Mutational analysis of a nanobody designed against a SUKH-3 immunity protein

The target was the SUKH-3 immunity protein from Actinomycetes: MAYFDDLSPYAYKPRARDWGRTVLSVGWLDAAHEYRTGPTSDDFRSALLRRCTKDKYRIGQTRGFHQCNLPPCDKREFWPPILVATTEGEILLGSAEIRVEAKNGVVFAAPTLIYHYVIEHGYQPPDDFIEAISR

The starting nanobody, numbered sequentially along its chain, was: QWQLVESGGGLVQAGGSLRLSCTASGFTIAGLYFAWYRQTAGNEREWVAFISDRGNTNYAKSVKGRFTISRDNAKNTVYLQMNSLKPEDTAVYYCATLLLREDLNTFILYWGQGTPVTVSS

Structure prediction before any mutation:
């Protein structure tokens, strides 16, 4: 999976809806780069899960998927992929993106794997992203 | 209606062999990845074997060298050949695949109903 610094300009897979917007990368992690860690609220985690699993929030669905390579996930078996339990079933993370609009009109572009990073690796996204998800 | 139906389970003595089948109806297995899992009472389902759309395979360490996953796209079926069976292989065996749920626009792990395997000493 591609790595991008948090809050760097996003140009990886531009979409028509990104036209004319300031779009910044959030949550494009890999094992070779450090990332911010820290607590996140239950409300933020619940809202992020909804953004990553509900059709109306996801874009760019692909046929393939990315695994998590962050330790200790780098020691997992080849299968299964990263899944999250929902009322609709076990939903794949790592095959789609989300867009999150802040009040100032900036758009954050994140992979759906961002939820896994928060829950399993203690990733703490930038404060402006957390605020935009939570409102 | 989409279904995965496992069959071929049963009672076998330790050291014996069984061949499990997983037949899909309502969709073609061509282009899909498949996996076998197993579950003992009171435990979570455990991954056993994986086969890619192109036939590349991988196995959990506990079964490597004893189990072989294969596919026959013409018969719309995935197989698990289980050799040198041990009592600890006793479980309900499930096949699974990732299917795109178009109504949800996401991939969901889709399961069969399972076939029980009992290995006696």
């Amino acid at each position: 999976m591609a790595y991008f610094d948090d809050l760097s300009p996003y140009a990886y897979k531009p979409r028509a809806r990104d036209w004319g917007r300031t779009v910044l990368s959030v949550g494009w992690l890999d094992a070779a780069h450090e990332y911010r860690t820290g607590p996140t609220s239950d409300d933020f985690r619940s809202a992020l899960l909804r953004r990553c699993t509900k059709d109306k929030y996801r874009i760019g669905q692909t046929r393939g998927f990315h695994q998590c390579n962050l330790p200790p996930c780098d020691k997992r078996e080849f299968w299964p992929p990263i899944l999250v339990a929902t009322t609709e079933g076990e939903i794949l993370l790592g095959s789609a993106e989300i867009r999150v609009e802040a009040k100032n009109g900036v758009v954050f572009a994140a992979p759906t794997l961002i939820y896994h990073y928060v829950i399993e690796h203690g990733y703490q996204p930038p404060d402006d992203f957390i605020e935009a998800i939570s409102r | 209606q989409w279904q995965l139906v496992e069959s071929g389970g049963g009672l076998v003595q330790a050291g014996g062999s069984l061949r499990l089948s997983c037949t899909a109806s309502g969709f073609t297995i061509a282009g899909l990845y498949f996996a076998w899992y197993r579950q003992t009472a009171g435990n979570e389902r455990e991954w056993v074997a994986f086969i890619s759309d192109r036939g590349n395979t991988n196995y959990a360490k506990s079964v490597k060298g004893r189990f072989t996953i294969s596919r026959d796209n013409a018969k719309n079926t995935v197989y698990l050949q289980m050799n040198s069976l041990k009592p600890e292989d006793t479980a309900v065996y499930y096949c699974a695949t990732l299917l795109l749920r178009e109504d949800l626009n996401t991939f969901i792990l889709y399961w069969g109903q399972g076939t029980p395997v009992t290995v006696s000493s």

All structures and binding outcomes described here were computed rather than measured.

The first variant, T106H, was predicted to bind more weakly than the starting design. In the binder's CDR3, T106 had rested against target residues R58 and I91. Histidine kept both contacts and added a hydrogen bond to target E88, while binder Y33 lost contact with target W79. The larger ring may have shifted the fit at a cost that the new bond did not repay. The starting sequence remained the working design.

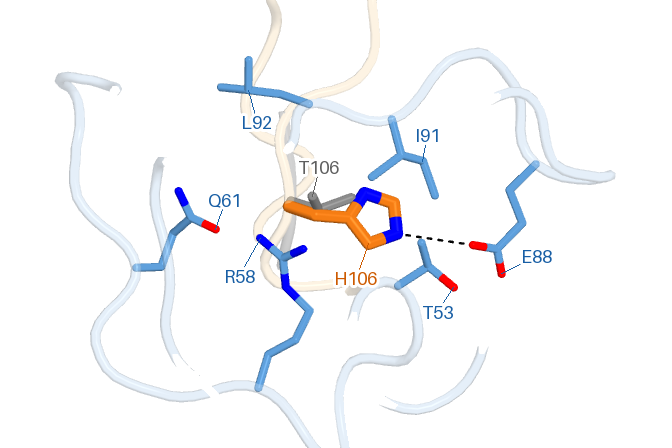
T106H near target R58, E88 and I91, with the old side chain in gray, the new one in orange and target residues in blue. These views use one predicted model apiece and draw its polar contacts as dashes; the text follows the consensus of the predictions, so the two can differ.

When T106W and F107I were introduced together, the modelled complex was far weaker. Binder F107, also in CDR3, had lain against target Q61, R63 and L92 and shared a main-chain hydrogen bond with L92. The variant could not be placed reliably on the target. Tryptophan, like histidine, may have been too bulky at position 106, but the two mutations were not separated.

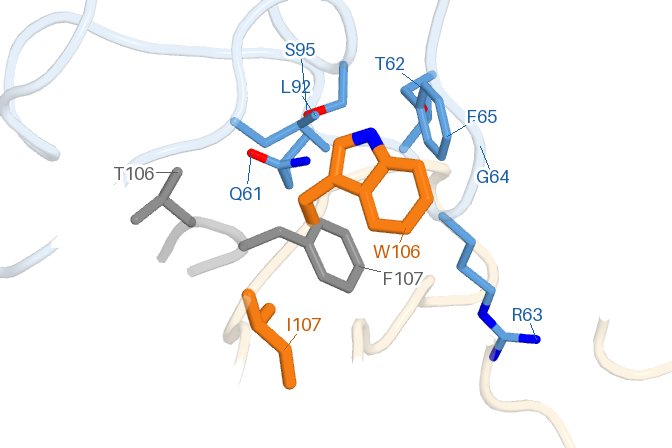
T106W and F107I laid onto the earlier design's pose, beside target Q61, R63 and L92.

According to the model, A35V probably impaired recognition of the target severely. The methyl group of A35, in CDR1, had touched target W79, whose ring was also met by binder Y33, Y37, W47, F50, L98 and L109. No dependable structure emerged, but a branched side chain plausibly lacked room in so crowded a site.

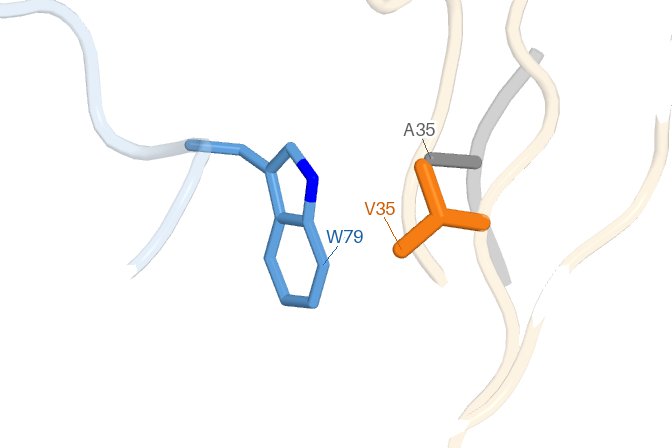
A35V beside target W79.

In this binder, A35G with L98Y was predicted to impair binding greatly. L98, in CDR3, had contacted target F65, W79 and L92, so both mutations altered the surroundings of W79. Glycine removed a methyl group and tyrosine added a large ring with a polar tip. The binding geometry was left uncertain, and either change could have been responsible.

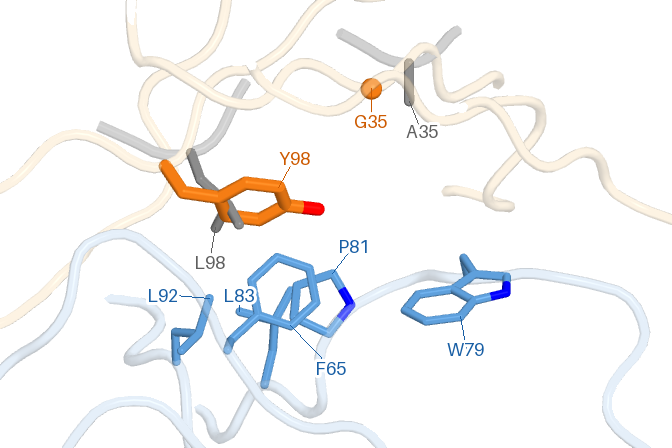
A35G and L98Y with target F65, W79 and L92.

Against the working design, F50I with L109T gave far weaker predicted binding. Binder F50 in CDR2 and L109 in CDR3 had both bordered target W79, and L109 had also touched target L83 and paired its backbone with that of E90. Both replacements were smaller and branched near the main chain, so they may have covered the tryptophan less well, although no trustworthy pose confirmed this.

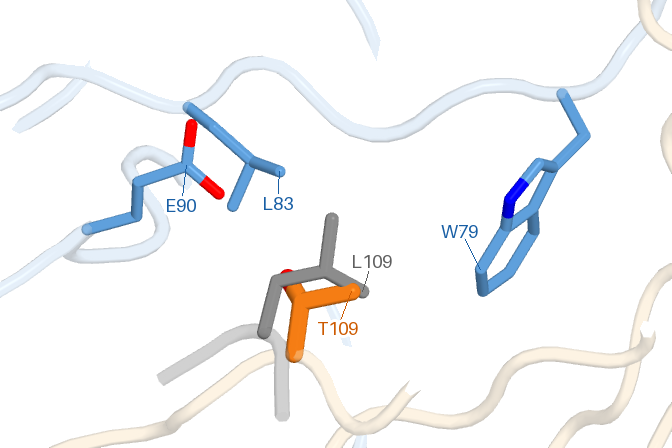
L109T with target W79, L83 and E90.

With L104E and N105L in CDR3, the computed complex was much weaker. Both original residues had hydrogen-bonded to target R58 through their backbones, while L104 leaned on target E88 and N105 hydrogen-bonded to target D55. The variant had no well-defined placement. Possible causes were a negative charge brought near E88 and the loss of a polar partner for D55.

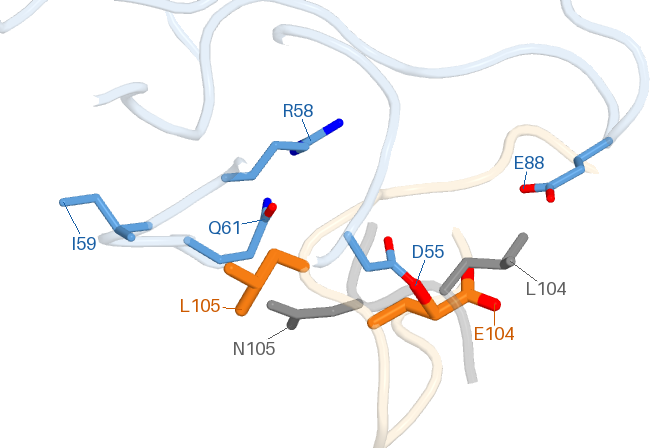
L104E and N105L with target D55, R58 and E88.

The model indicated that Y59I with I108W probably harmed recognition greatly. Y59, in CDR2, had made no lasting contact with the target, whereas I108, in CDR3, had sat against target G89 and I91. Tryptophan may have crowded that surface, but without a reliable structure or a single mutant, an indirect effect of Y59I could not be excluded.

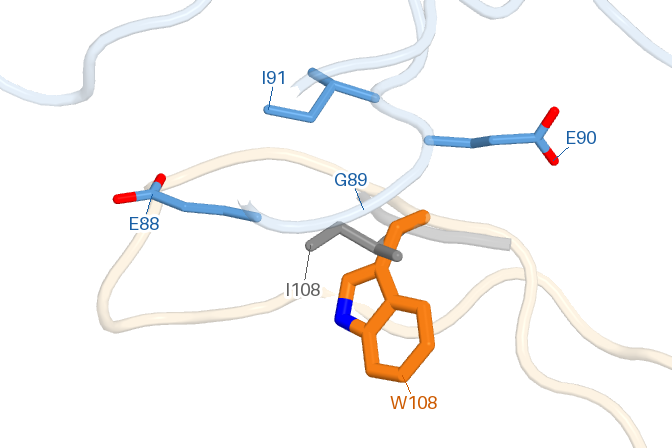
I108W with target E88, G89, E90 and I91.

Introduced together, F50Y and F107I were predicted to improve binding. Binder Y50 kept an aromatic ring against target W79 and also reached F78. Binder I107 preserved the contacts with target Q61, R63 and L92, including the main-chain bond, so a ring appeared unnecessary there. Elsewhere, binder T106 gained a hydrogen bond to target R58 and binder I108 met target E90, while binder N105 parted from target D55. Neither mutation could be credited alone, though the result cast further suspicion on T106W in the earlier pairing. Both were carried into the working design.

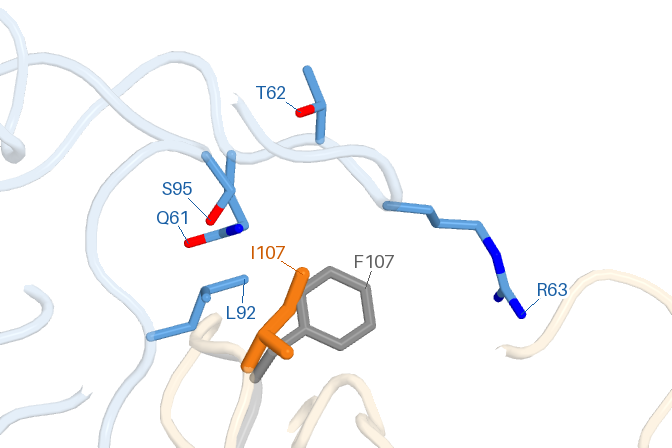
F107I with target Q61, R63 and L92.

Relative to this new working design, L109S was far weaker in predicted binding. The leucine had fitted against target W79, L83 and E90. Serine could in principle have kept the backbone bond to E90, yet no credible pose was obtained, suggesting that the hydrophobic side chain itself was needed.

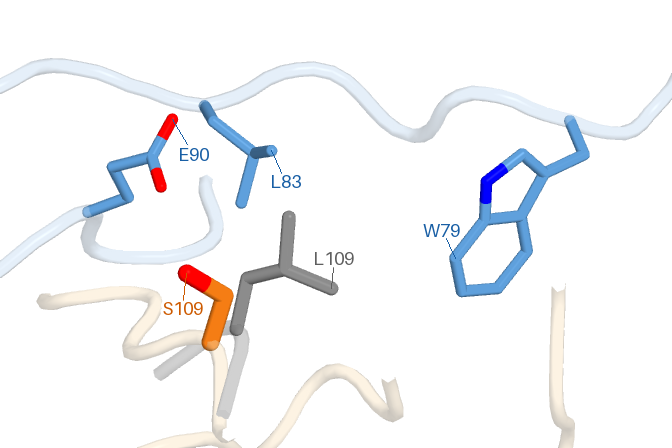
L109S laid onto the earlier design's pose, beside target W79, L83 and E90.

When L104F and N105Q were introduced, the predicted complex was weaker. Binder position 104 lost its backbone bond to target R58 and its contact with E88, and the phenylalanine only grazed target Q61. Binder Q105 retained the other backbone bond to R58 and touched target D55. A salt bridge formed between binder R101 and target E88, but binder D103 came close to the like-charged D55. Binder T106 also lost its bond to R58, and I107 its contact with target R63. The loop seemed to have rearranged at a net cost, and the pair was not kept.

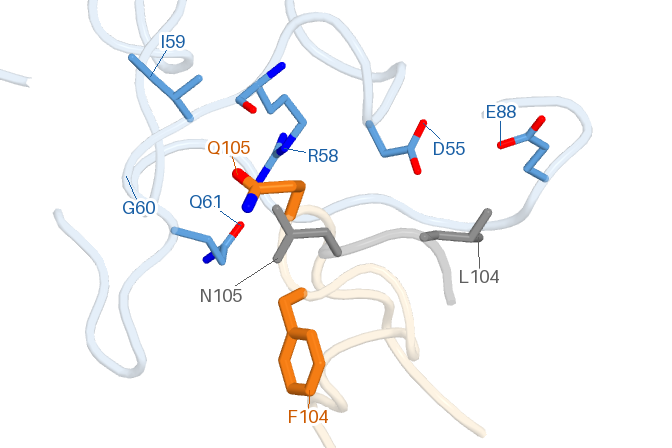
L104F and N105Q with target D55, R58, Q61 and E88.

By the model's estimate, A35D probably caused a large loss of recognition. It put a carboxylate where the alanine methyl had met target W79, and no convincing complex resulted. Burying a charge among nonpolar groups is costly, although the similar outcome with valine suggested that size alone could have been enough.

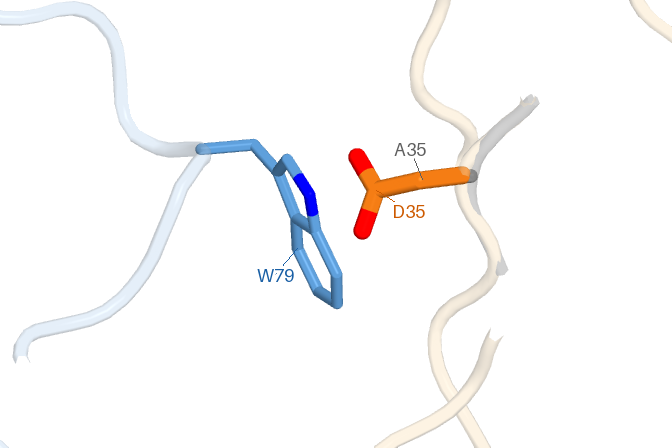
A35D laid onto the earlier design's pose, beside target W79.

Placed in the working design, N105I sharply reduced predicted binding. By this stage the asparagine's only contact was a backbone hydrogen bond to target R58, so the contacts did not explain the result, and the variant's position was uncertain. Asparagine readily adopts turn conformations that isoleucine resists, and it may have helped to shape CDR3.

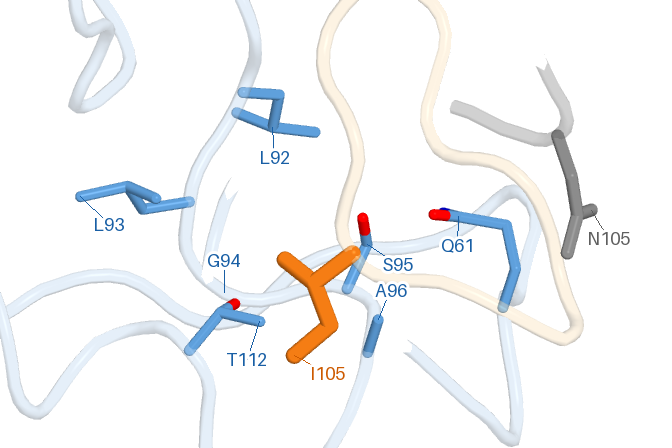
N105I laid onto the earlier design's pose, with target Q61, L92 and S95.

Compared with the working design, L98M with N105H was computed to bind far more weakly. Binder L98 had nestled against target F65, W79 and P81, and N105 had held target R58 through its backbone. Flexible methionine may have filled the hydrophobic site less snugly, or histidine may have disturbed the loop. No firm structure was available to distinguish these readings.

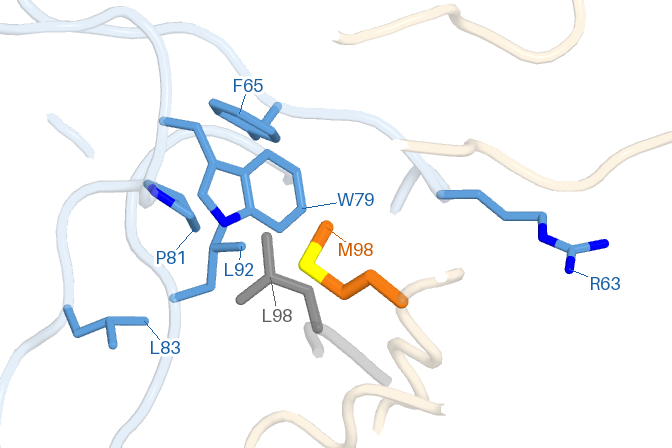
L98M with target F65, W79 and P81.

When A35M and L98P were combined, the modelled complex was far weaker. Both original side chains had adjoined target W79, and the variant found no clear binding mode. Methionine presumably overfilled the alanine's space, while proline shortened the side chain at position 98 and removed a backbone hydrogen-bond donor. Their separate contributions remained unknown.

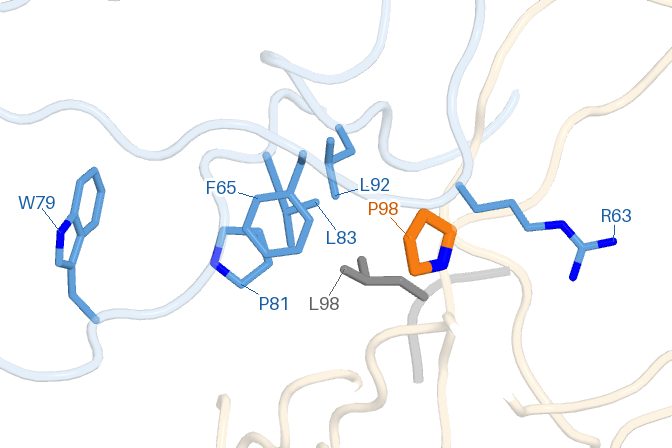
L98P with target F65, W79 and P81.

In the model, L109H probably impaired recognition severely. Histidine offered more bulk than serine or threonine in place of the leucine that met target W79, L83 and E90, but it too gave no reliable pose. All three replacements were more polar than leucine, consistent with a need for a well-fitting nonpolar group.

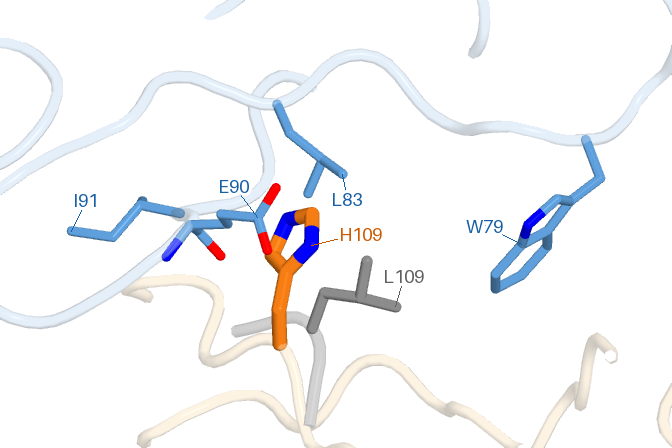
L109H laid onto the earlier design's pose, beside target W79, L83 and E90.

When introduced into this binder, I107T was predicted to weaken binding greatly. Threonine kept the packing and main-chain bond with target L92, but exchanged packing against target Q61 for a hydrogen bond and no longer reached R63. Binder L100 and N105 gained contacts with target Q61 and D55, respectively. These gains apparently could not replace the nonpolar surface of isoleucine, which was retained.

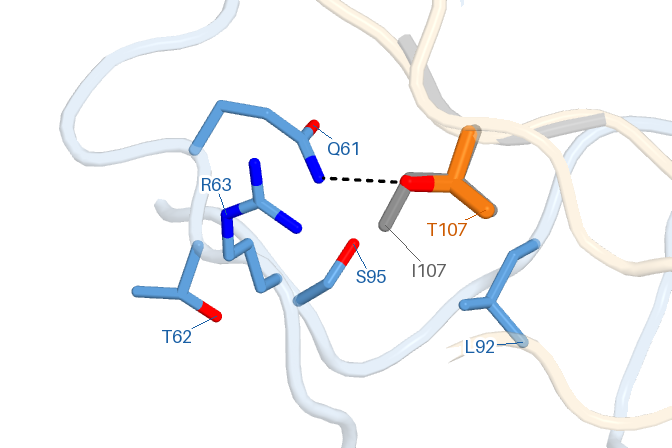
I107T with target Q61, R63 and L92.

Set against the working design, T106V gave stronger predicted binding. Valine, nearly identical to threonine in shape, stayed against target R58 and I91, although the hydrogen bonds to R58 from T106 and from the backbone of binder L104 were lost. A methyl in place of the hydroxyl probably suited I91 and the aliphatic stem of R58, without the bulk of histidine or tryptophan. The mutation was kept.

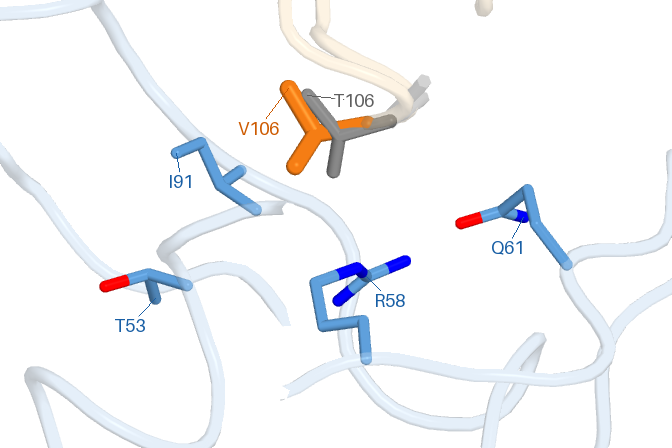
T106V with target R58 and I91.

The best design overall carried F50Y, T106V and F107I. It ranked far above the start in predicted binding, and its interface was modelled with moderate confidence.

Its sequence was: QWQLVESGGGLVQAGGSLRLSCTASGFTIAGLYFAWYRQTAGNEREWVAYISDRGNTNYAKSVKGRFTISRDNAKNTVYLQMNSLKPEDTAVYYCATLLLREDLNVIILYWGQGTPVTVSS

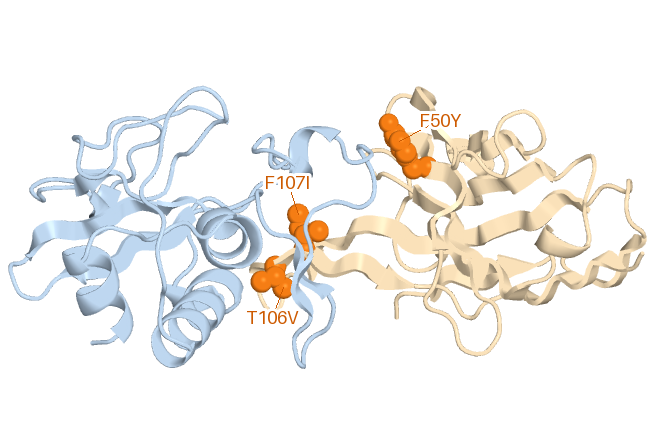
The whole final complex, with the target in pale blue, the binder in pale orange and the side chains that differ from the start as orange spheres.

Taken together, the predictions favored a close, largely hydrophobic enclosure for target W79. On the binder, this meant a small alanine at 35, leucines at 98 and 109, and aromatic residues at 33, 37, 47 and 50, with Y37 supplying a hydrogen bond and Y33 and Y50 also reaching target F78. They further favored a CDR3 whose backbone paired with target L92 and E90 through positions 107 and 109, with compact nonpolar side chains along that strand: valine at 106 and isoleucine at 107 and 108. Near target R58, binder L104 and N105 were best left unchanged. The preferences at 50, 98, 104 and 108 were less certain, because these positions were only ever mutated alongside another.

The predictions disfavored larger or charged residues at binder position 35, isoleucine at 105, rings at 106, and polar side chains at 107 or 109. On this surface, they rewarded nonpolar groups of fitting size more than additional hydrogen bonds.